Design review of a minibinder against a Microbacterium ParB domain protein

The target was the centromere-binding protein ParB C-terminal domain-containing protein from Microbacterium.

Target sequence: MPANGSPQTAAKAGKTYYLPKGLHARLKAAWWATREHPTLSAVVASVLETEAARREREFNDGQPFSIAAAPLGPRARGVDGESHTYYIPLTVHERFVSSWVGTRAEQPAAASVSALAAELLEAEAGRLEREFNDGQPFPPAPPRARGVDPTAARRQGEIMSEIWQQRRSEK

Starting binder sequence: MSRSKEEILARYLPELIEALEDGEDEEVLEVLREMMREGGFTIEEIAEFFREMGFDESFIERMERRLRR

Structure prediction before any mutation:
């Protein structure tokens, strides 16, 4: 049974991760220079979904973990970090969090969802640097760097508008 | 009522989505400020909008703080 989730119209939302200072800019620069995904948030969604799938295969017989919500843990050791928000499918975020909660005994190195996300995003930036830039940092992305997928943006806007109108009419 | 809040929201949502997709708080804030100016959205209405759409409280609190400046 291929693709059994909601169609591409599944709602997206801003999900925030506490990341080491500089990681967001590094990842954005790498994404901009390589454009393997249409937007920076798509990079993040892809990275998180890939890790969730790996944990499902390795520790849950290929099945989704029980849905879990974990609070953001205490700030990981990274002394000074900052919050960054990415606009990703709710289902990807939920799947990622559930996979971390469900595998903490087997994969204890990341003390929080944010610590795991940071580790994965750092690895992705590094991969792009190695594969496309001889291991060197990319130049900063320009201001207002836009990787928009206009069709996707309109579709998500229609979903958000419809939800909001419905909720206001119910009040 | 020539311009309802629903009509204003519909006009700005594509640009808001583009800003959100690129992870740029400043561009998101620019769009939100225009929505407030043109559509009369209050900070509280914007926060409730994001909450209903499933955005986390960390983002919402950061936007509220920035919009009050």
């Amino acid at each position: 049974m291929p693709a059994n989730g909601s169609p591409q119209t599944a709602a997206k939302a801003g999900k925030t991760y506490y990341l080491p200072k500089g990681l967001h800019a590094r990842l954005k620069a790498a994404w901009w220079a390589t454009r393997e995904h249409p937007t920076l948030s798509a990079v993040v969604a892809s990275v998180l979904e890939t890790e969730a799938a790996r944990r499902e295969r390795e520790f849950n017989d290929g099945q989704p973990f029980s849905i879990a919500a974990a609070p953001l843990g205490p700030r990981a050791r990274g002394v000074d970090g900052e919050s960054h928000t990415y606009y990703i499918p709710l289902t990807v975020h939920e799947r990622f969090v559930s996979s971390w909660v469900g595998t903490r005994a087997e994969q204890p190195a990341a003390a929080s969802v944010s610590a795991l996300a940071a580790e994965l995003l750092e690895a992705e930036a590094g991969r792009l640097e190695r594969e496309f830039n001889d291991g060197q940092p990319f130049p900063p992305a320009p201001p207002r760097a836009r990787g928009v997928d206009p069709t996707a943006a309109r579709r998500q806007g229609e979903i958000m508008s419809e939800i909001w109108q419905q909720r206001r009419s119910e009040k | 009522m020539s311009r309802s809040k629903e009509e204003i929201l519909a006009r700005y949502l594509p640009e808001l989505i583009e800003a959100l997709e690129d992870g740029e708080d400043e561009e998101v804030l620019e769009v939100l400020r225009e929505m407030m100016r043109e559509g009369g959205f209050t900070i509280e209405e914007i926060a409730e909008f994001f909450r209903e759409m499933g955005f986390d409280e960390s983002f919402i609190e950061r936007m509220e703080r920035r919009l009050r400046r």

Nothing was measured; all structures and effects on binding were computed predictions.

The first trial put valine in place of the binder's Ile17 and aspartate in place of its Glu27. Ile17, in helix 1, lay against target Tyr87, Ala153, Gln156 and Met160, while Glu27, in helix 2, touched target Arg144 and salt-bridged Arg146. Predicted binding strength seemed higher than for the starting design, and both swaps were kept. Val17 lost only the Met160 contact, and Asp27 hardly reached either arginine. Binder Asp22 now paired with Arg146, a rearrangement that may have helped.

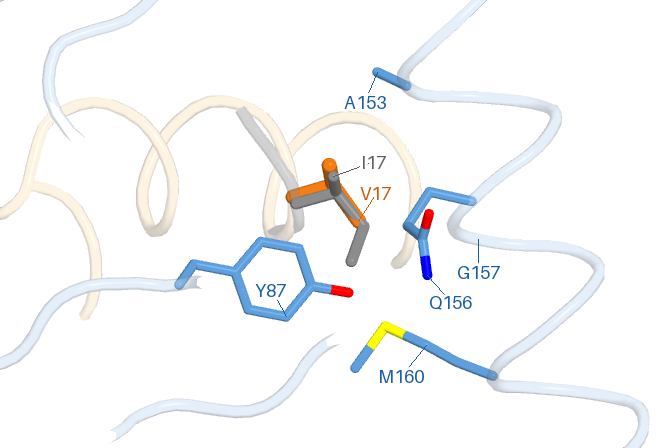
Valine (orange) in place of Ile17 (gray), with target Tyr87, Ala153, Gln156 and Met160 in blue. These views use one predicted model apiece and draw its polar contacts as dashes; the description keeps to bonds found in a majority of the models.

The second trial put aspartate in place of Glu6, methionine in place of Leu13 and lysine in place of Glu52. On the target, Glu6 touched Gln165, Leu13 covered Gly157, Met160 and Ser161, and Glu52 met Arg167. Against the best design so far, the swaps sharply lowered predicted affinity. Asp6 and Lys52 gained salt bridges to target Arg168 and Glu170, but Met13 lost Ser161. The new charge pairs perhaps could not offset a poorer fit against the target helix.

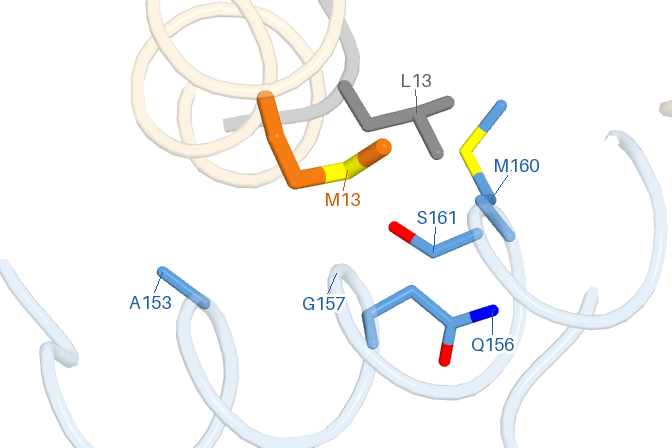
Methionine in place of Leu13, near target Gly157, Met160 and Ser161.

Next came leucine in place of Phe55 and phenylalanine in place of Arg62. Phe55, in a binder loop, rested on target Ala13, Gly14, Tyr87 and Met160, and Arg62, in helix 4, hydrogen-bonded to target Thr85. Computed affinity decreased greatly. The complex could not be modelled reliably, so no contacts were available to explain the drop.

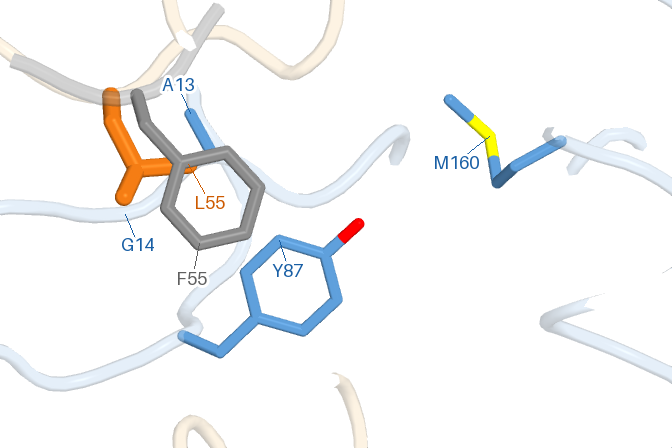
Leucine in place of Phe55, near target Ala13, Gly14, Tyr87 and Met160.

The fourth trial put isoleucine back in place of Val17, which touched target Tyr87, Ala153 and Gln156, and tyrosine in place of Phe49, which met target Met160 and Trp164 from helix 3. The predicted effect was to weaken binding greatly. Ile17 regained Met160 but left Ala153, while binder Tyr49 and Phe55 both lost Met160. The added hydroxyl may have suited this nonpolar cluster poorly.

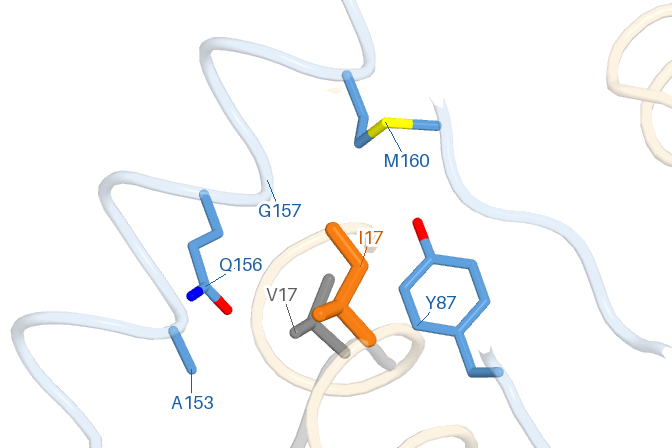
Isoleucine in place of Val17, near target Tyr87, Gln156 and Met160.

The fifth trial combined leucine in place of Glu6, glutamine in place of Glu52 and phenylalanine in place of Arg62. The old residues contacted target Gln165, Arg167 and Thr85, respectively. Modelling suggested this variant might well bind less tightly than the best design so far. Gln52 lay on target Trp164 and Arg167, but Leu6 only grazed the target and Phe62 found no stable partner. Lost hydrogen bonds to the target's strands, from Arg62 to Thr85 and from binder Asp56 to the Thr16 side chain, were a plausible cause.

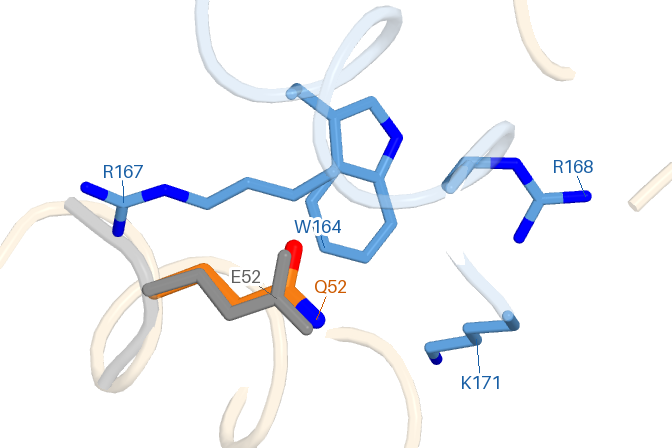
Glutamine in place of Glu52, near target Trp164 and Arg167.

The sixth trial put isoleucine in place of Pro14, which touched target Arg154, and tyrosine in place of Glu24, a loop residue hydrogen-bonded to target His24 and salt-bridged to Lys28. In the prediction, binding deteriorated badly. Ile14 kept its contact, while Tyr24 reached toward target Arg144 and Ala145, giving up both of the glutamate's polar bonds. Binder Asp22 also lost its bridge to target Arg146, so reduced charge pairing probably contributed.

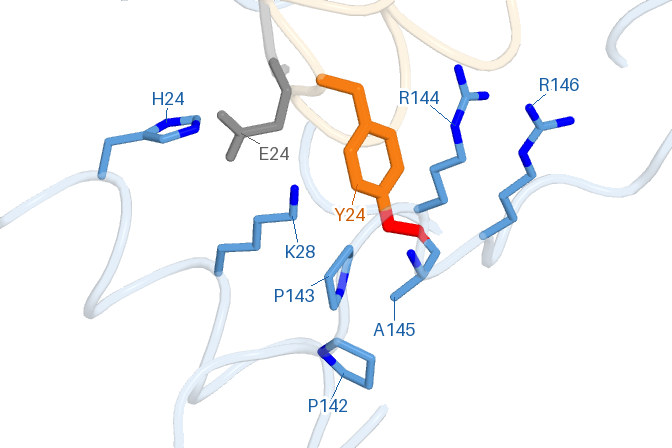
Tyrosine in place of Glu24, near target His24, Lys28, Arg144 and Ala145.

The seventh trial put arginine in place of Glu30, which salt-bridged target Arg144 from helix 2, and proline in place of Arg62, the partner of target Thr85. Predicted binding strength seemed far lower than for the best design so far. Arg30 brought a positive charge beside target Arg144 and Arg146, likely repelling them. Pro62 lost the hydrogen bond and may also have strained its helix.

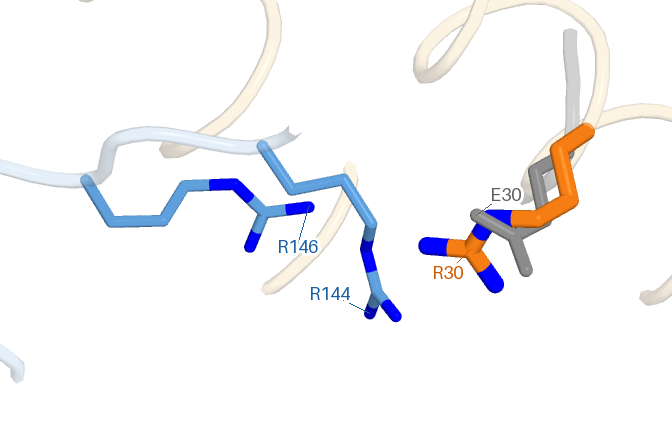
Arginine in place of Glu30, near target Arg144 and Arg146.

The eighth trial put aspartate in place of Glu21 and glutamate in place of Asp56. Glu21, late in helix 1, salt-bridged target Lys12 and contacted Thr39, Ser41 and Tyr87. Asp56, in a loop, lay along target Gly14, Lys15 and Thr16. The pair lowered modelled affinity far below that of the best design so far. Asp21 kept only its packing on Thr39 and its backbone bonds to Ser41. Glu56 lost the backbone hydrogen bond with Gly14, and binder Gly54 lost its bond to Lys15. Charges were unchanged, which pointed to side-chain length at one or both sites.

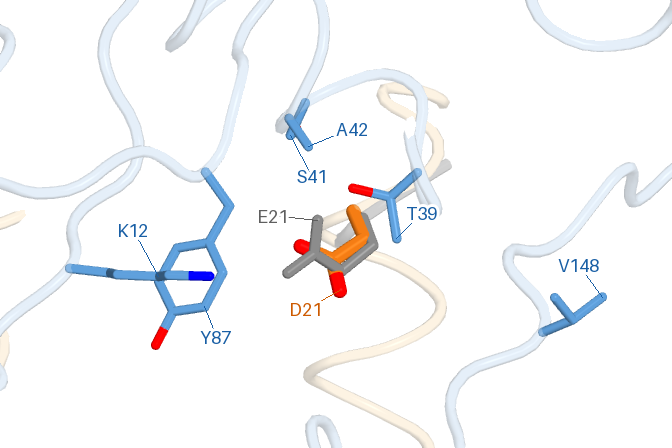
Aspartate in place of Glu21, near target Lys12, Thr39, Ser41 and Tyr87.

The ninth trial brought alanine in place of Pro14, glutamine in place of Glu30 and valine in place of Glu52, whose respective target partners were Arg154, Arg144 and Arg167. Predicted affinity decreased. Ala14 and Val52 retained those contacts, but Gln30 offered Arg144 only a hydrogen bond, and binder Asp22 lost its bridge to target Arg146. Weaker attraction to these arginines was a likely reason.

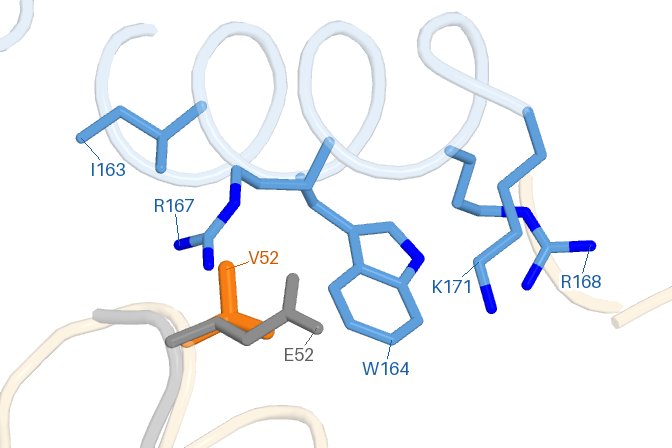
Valine in place of Glu52, near target Trp164 and Arg167.

The tenth trial put arginine in place of Glu48, which salt-bridged target Lys171 from helix 3, and valine in place of Phe55, which covered target Ala13, Gly14, Tyr87 and Met160. What this did to computed binding was weaken it severely. Arg48 made no lasting contact, and Val55 merely brushed Gly14. Valine was probably too short for the site, though the charge reversal could also have mattered.

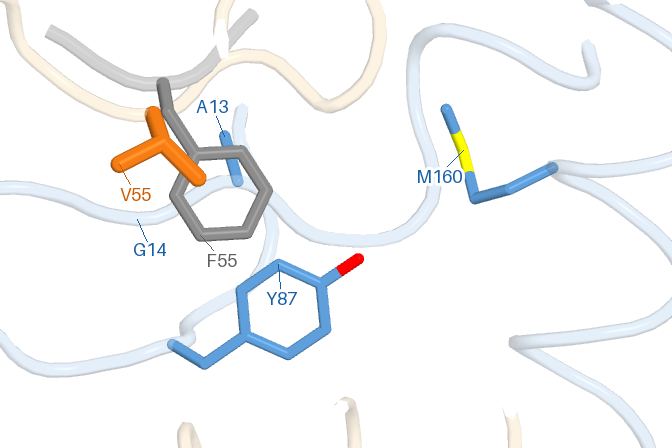
Valine in place of Phe55, near target Ala13, Gly14, Tyr87 and Met160.

The eleventh trial paired alanine in place of Glu18 with arginine in place of Glu30. Glu18 touched target Ala153 and bridged Arg146, while Glu30 bridged target Arg144. The prediction was that this variant might well bind less tightly than the best design so far. Ala18 made only glancing contacts, and Arg30 again faced both arginines, suggesting that this basic loop needed acidic partners.

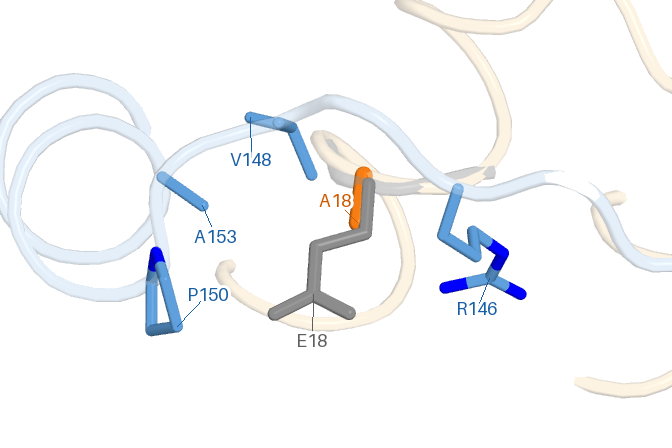
Alanine in place of Glu18, near target Arg146, Val148 and Ala153.

The twelfth trial put lysine in place of Glu6, tyrosine in place of Asp22 and leucine in place of Phe49. On the target, Glu6 touched Gln165, Asp22 bonded to Lys28 and Arg146, and Phe49 lay on Met160 and Trp164. Binding was expected to deteriorate sharply. Lys6 kept its contact, and Tyr22 spread onto target Trp31, Thr39 and Gly147 at the cost of the Arg146 salt bridge. Leu49 lost Met160, as tyrosine had, hinting that phenylalanine fitted there better than either.

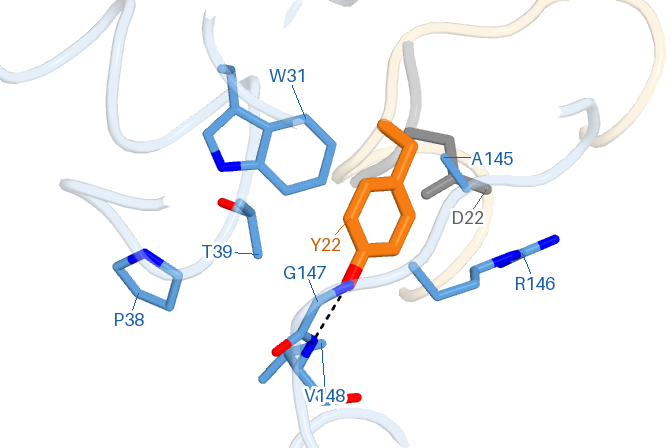
Tyrosine in place of Asp22, near target Trp31, Thr39, Arg146 and Gly147.

The thirteenth trial put isoleucine in place of Leu13, asparagine in place of Asp27 and aspartate in place of Glu30. Leu13 covered target Gly157, Met160 and Ser161, Asp27 skimmed target Arg144 and Arg146, and Glu30 bridged Arg144. Modelled binding strength seemed lower than for the best design so far. The new residues kept nearly the same contacts, leaving no clear explanation, although the binder lost packing elsewhere on target Tyr87, Arg154 and Arg167.

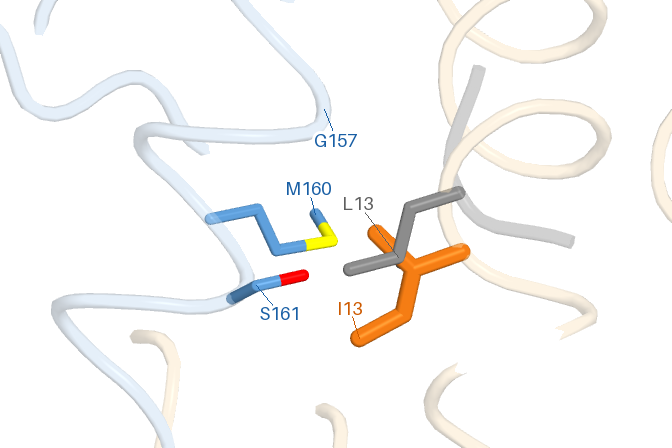
Isoleucine in place of Leu13, near target Gly157, Met160 and Ser161.

The fourteenth trial put isoleucine in place of Leu9, which touched target Trp164, and glutamate in place of Asp56, which ran beside target Gly14 to Thr16. With the best design so far as the baseline, the swaps greatly lowered predicted affinity. Ile9 still touched Trp164, but the binder loop lost its backbone bonds to target Gly14 and Lys15, as in the eighth trial. The repetition suggested that the longer glutamate pushed the loop out of alignment with the strand.

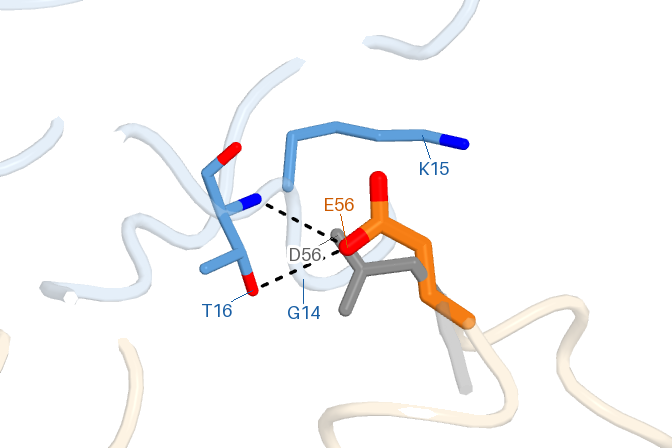
Glutamate in place of Asp56, near target Gly14, Lys15 and Thr16.

The fifteenth trial put aspartate in place of Glu21, threonine in place of Asp22 and alanine in place of Glu52. Glu21 and Asp22 salt-bridged target Lys12 and Arg146, and Glu52 leaned on target Arg167. Predicted affinity increased, and all three swaps were carried forward. Both bridges disappeared, but Asp21 held its backbone bonds to target Ser41 and Thr22 still touched Arg146. Ala52 added contact with target Trp164, and binder Asp56 gained a bridge to target Lys15. Similar gains had appeared in weaker variants, so the contacts did not fully explain this result. It did make Glu56 the likelier culprit in the eighth trial.

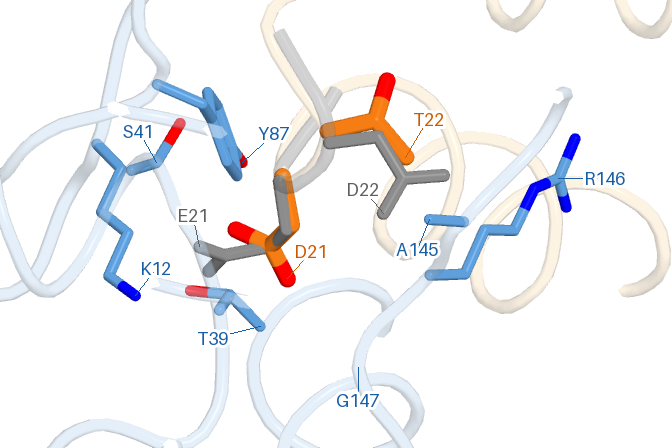
Aspartate in place of Glu21 and threonine in place of Asp22, near target Lys12, Thr39, Ser41 and Arg146.

The sixteenth trial put valine in place of Met53, which reached target Met160, Ile163 and Trp164 from helix 3, and aspartate in place of Ser58, which grazed target Thr16. The computed effect was to leave binding about as it was, and neither swap was kept. Val53 touched only Met160, while Asp58 settled on Thr16 and bridged target Arg75. Gains and losses may have cancelled, or each may have mattered little.

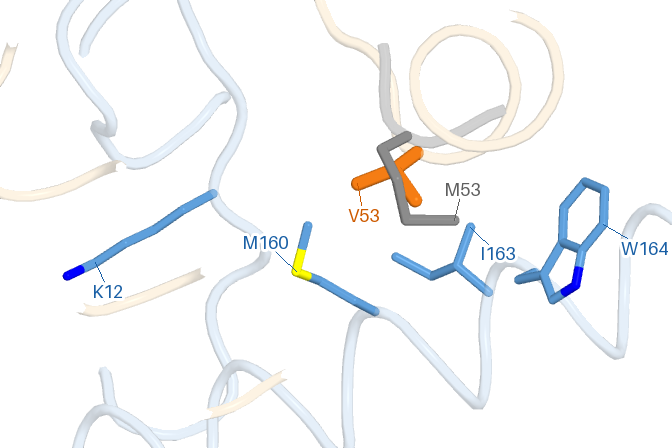
Valine in place of Met53, near target Met160, Ile163 and Trp164.

The seventeenth trial again put valine in place of Met53, now with methionine in place of Phe55. Met53 lay on target Met160, Ile163 and Trp164, and Phe55 on target Ala13, Gly14 and Tyr87. By prediction, this variant might well bind more tightly than the best design so far, and both swaps were kept. Val53 retained Met160, and Met55 retained Gly14 and Tyr87. Binder Glu15, Val17 and Gly23 gained contacts with target Arg146, Met160 and His84, respectively. A long, flexible methionine perhaps let the binder settle differently, though it was never tried alone.

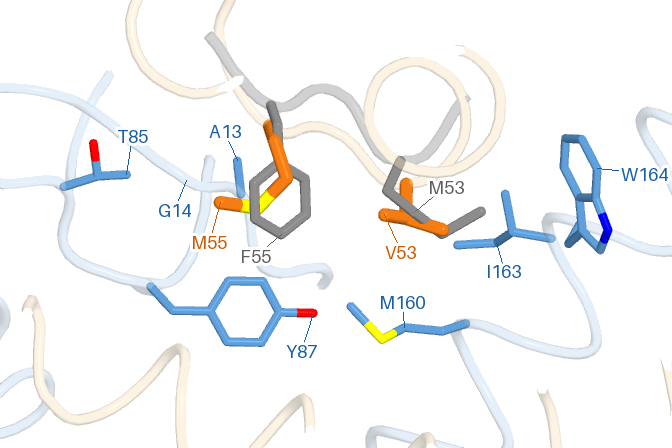
Valine in place of Met53 and methionine in place of Phe55, near target Gly14, Tyr87 and Met160.

The eighteenth trial put asparagine in place of Asp21, beside target Thr39 and Ser41, and glutamine in place of Phe59, which rested on target Thr85 from helix 4. Binding was predicted to deteriorate. Both new residues kept those partners, but binder Met1 left target Trp164 and binder Glu48 lost its bridge to target Lys171. Removing a negative charge or an aromatic face may have been costly; the local contacts did not settle which.

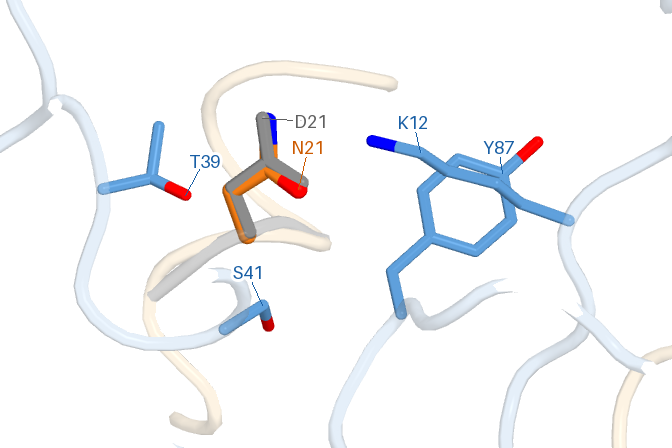
Asparagine in place of Asp21, near target Thr39 and Ser41.

The nineteenth trial put aspartate in place of Ala10, leucine in place of Ile46 and lysine in place of Arg66, all helical positions without stable target contacts. Predicted binding strength seemed level with the best design so far, which was retained. Asp10 gained a hydrogen bond to target Ser161, possibly offset by lost packing on target Trp164 and Met160. The other two stayed out of the interface.

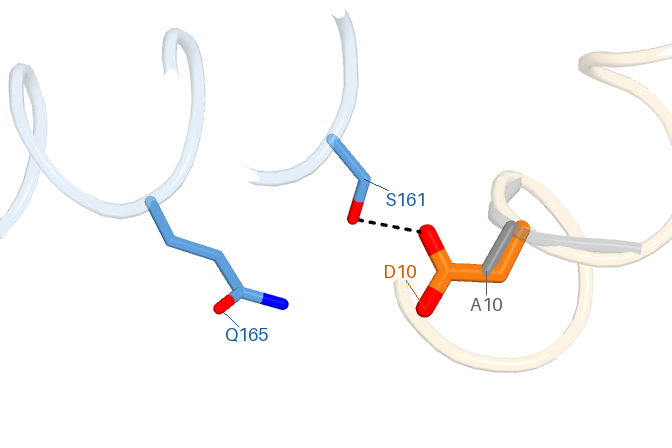
Aspartate in place of Ala10, near target Ser161 and Gln165.

The best design overall came from the seventeenth trial and carried Val17, Asp21, Thr22, Asp27, Ala52, Val53 and Met55. It was predicted to bind far better than the start, with a confidently modelled interface.

Final binder sequence: MSRSKEEILARYLPELVEALDTGEDEDVLEVLREMMREGGFTIEEIAEFFRAVGMDESFIERMERRLRR

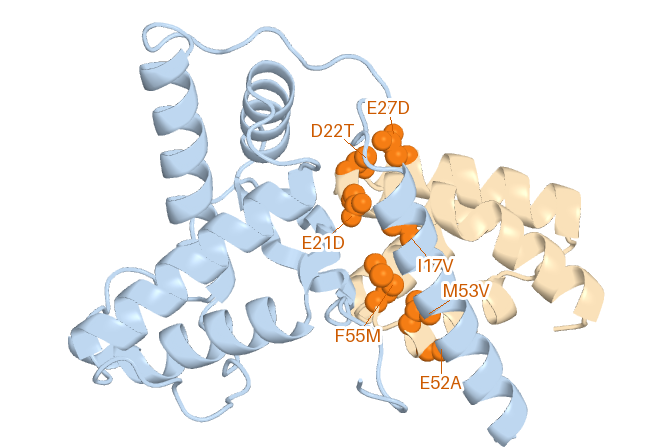
The final complex, with the target pale blue, the binder pale orange and side chains changed from the start as orange spheres.

Swaps always came in groups, so preferences at single positions remained inferences. The predictions favored nonpolar binder residues along the target helix from Ala153 to Arg167: Leu9, Leu13, Val17 and Phe49, with small side chains sufficing at 52 and 53. Against the target's strands, they favored methionine or phenylalanine at binder position 55, aspartate at 56 with its backbone bond to target Gly14, and Phe59 and Arg62 facing target Thr85. They also favored acids at binder positions 24, 30 and 48, opposite target Lys28, Arg144 and Lys171, and an acid at 21, where the backbone bonded to target Ser41. They argued against arginine at binder positions 30 and 48, tyrosine at 22, 24 and 49, leucine or valine at 55, and glutamate at 56.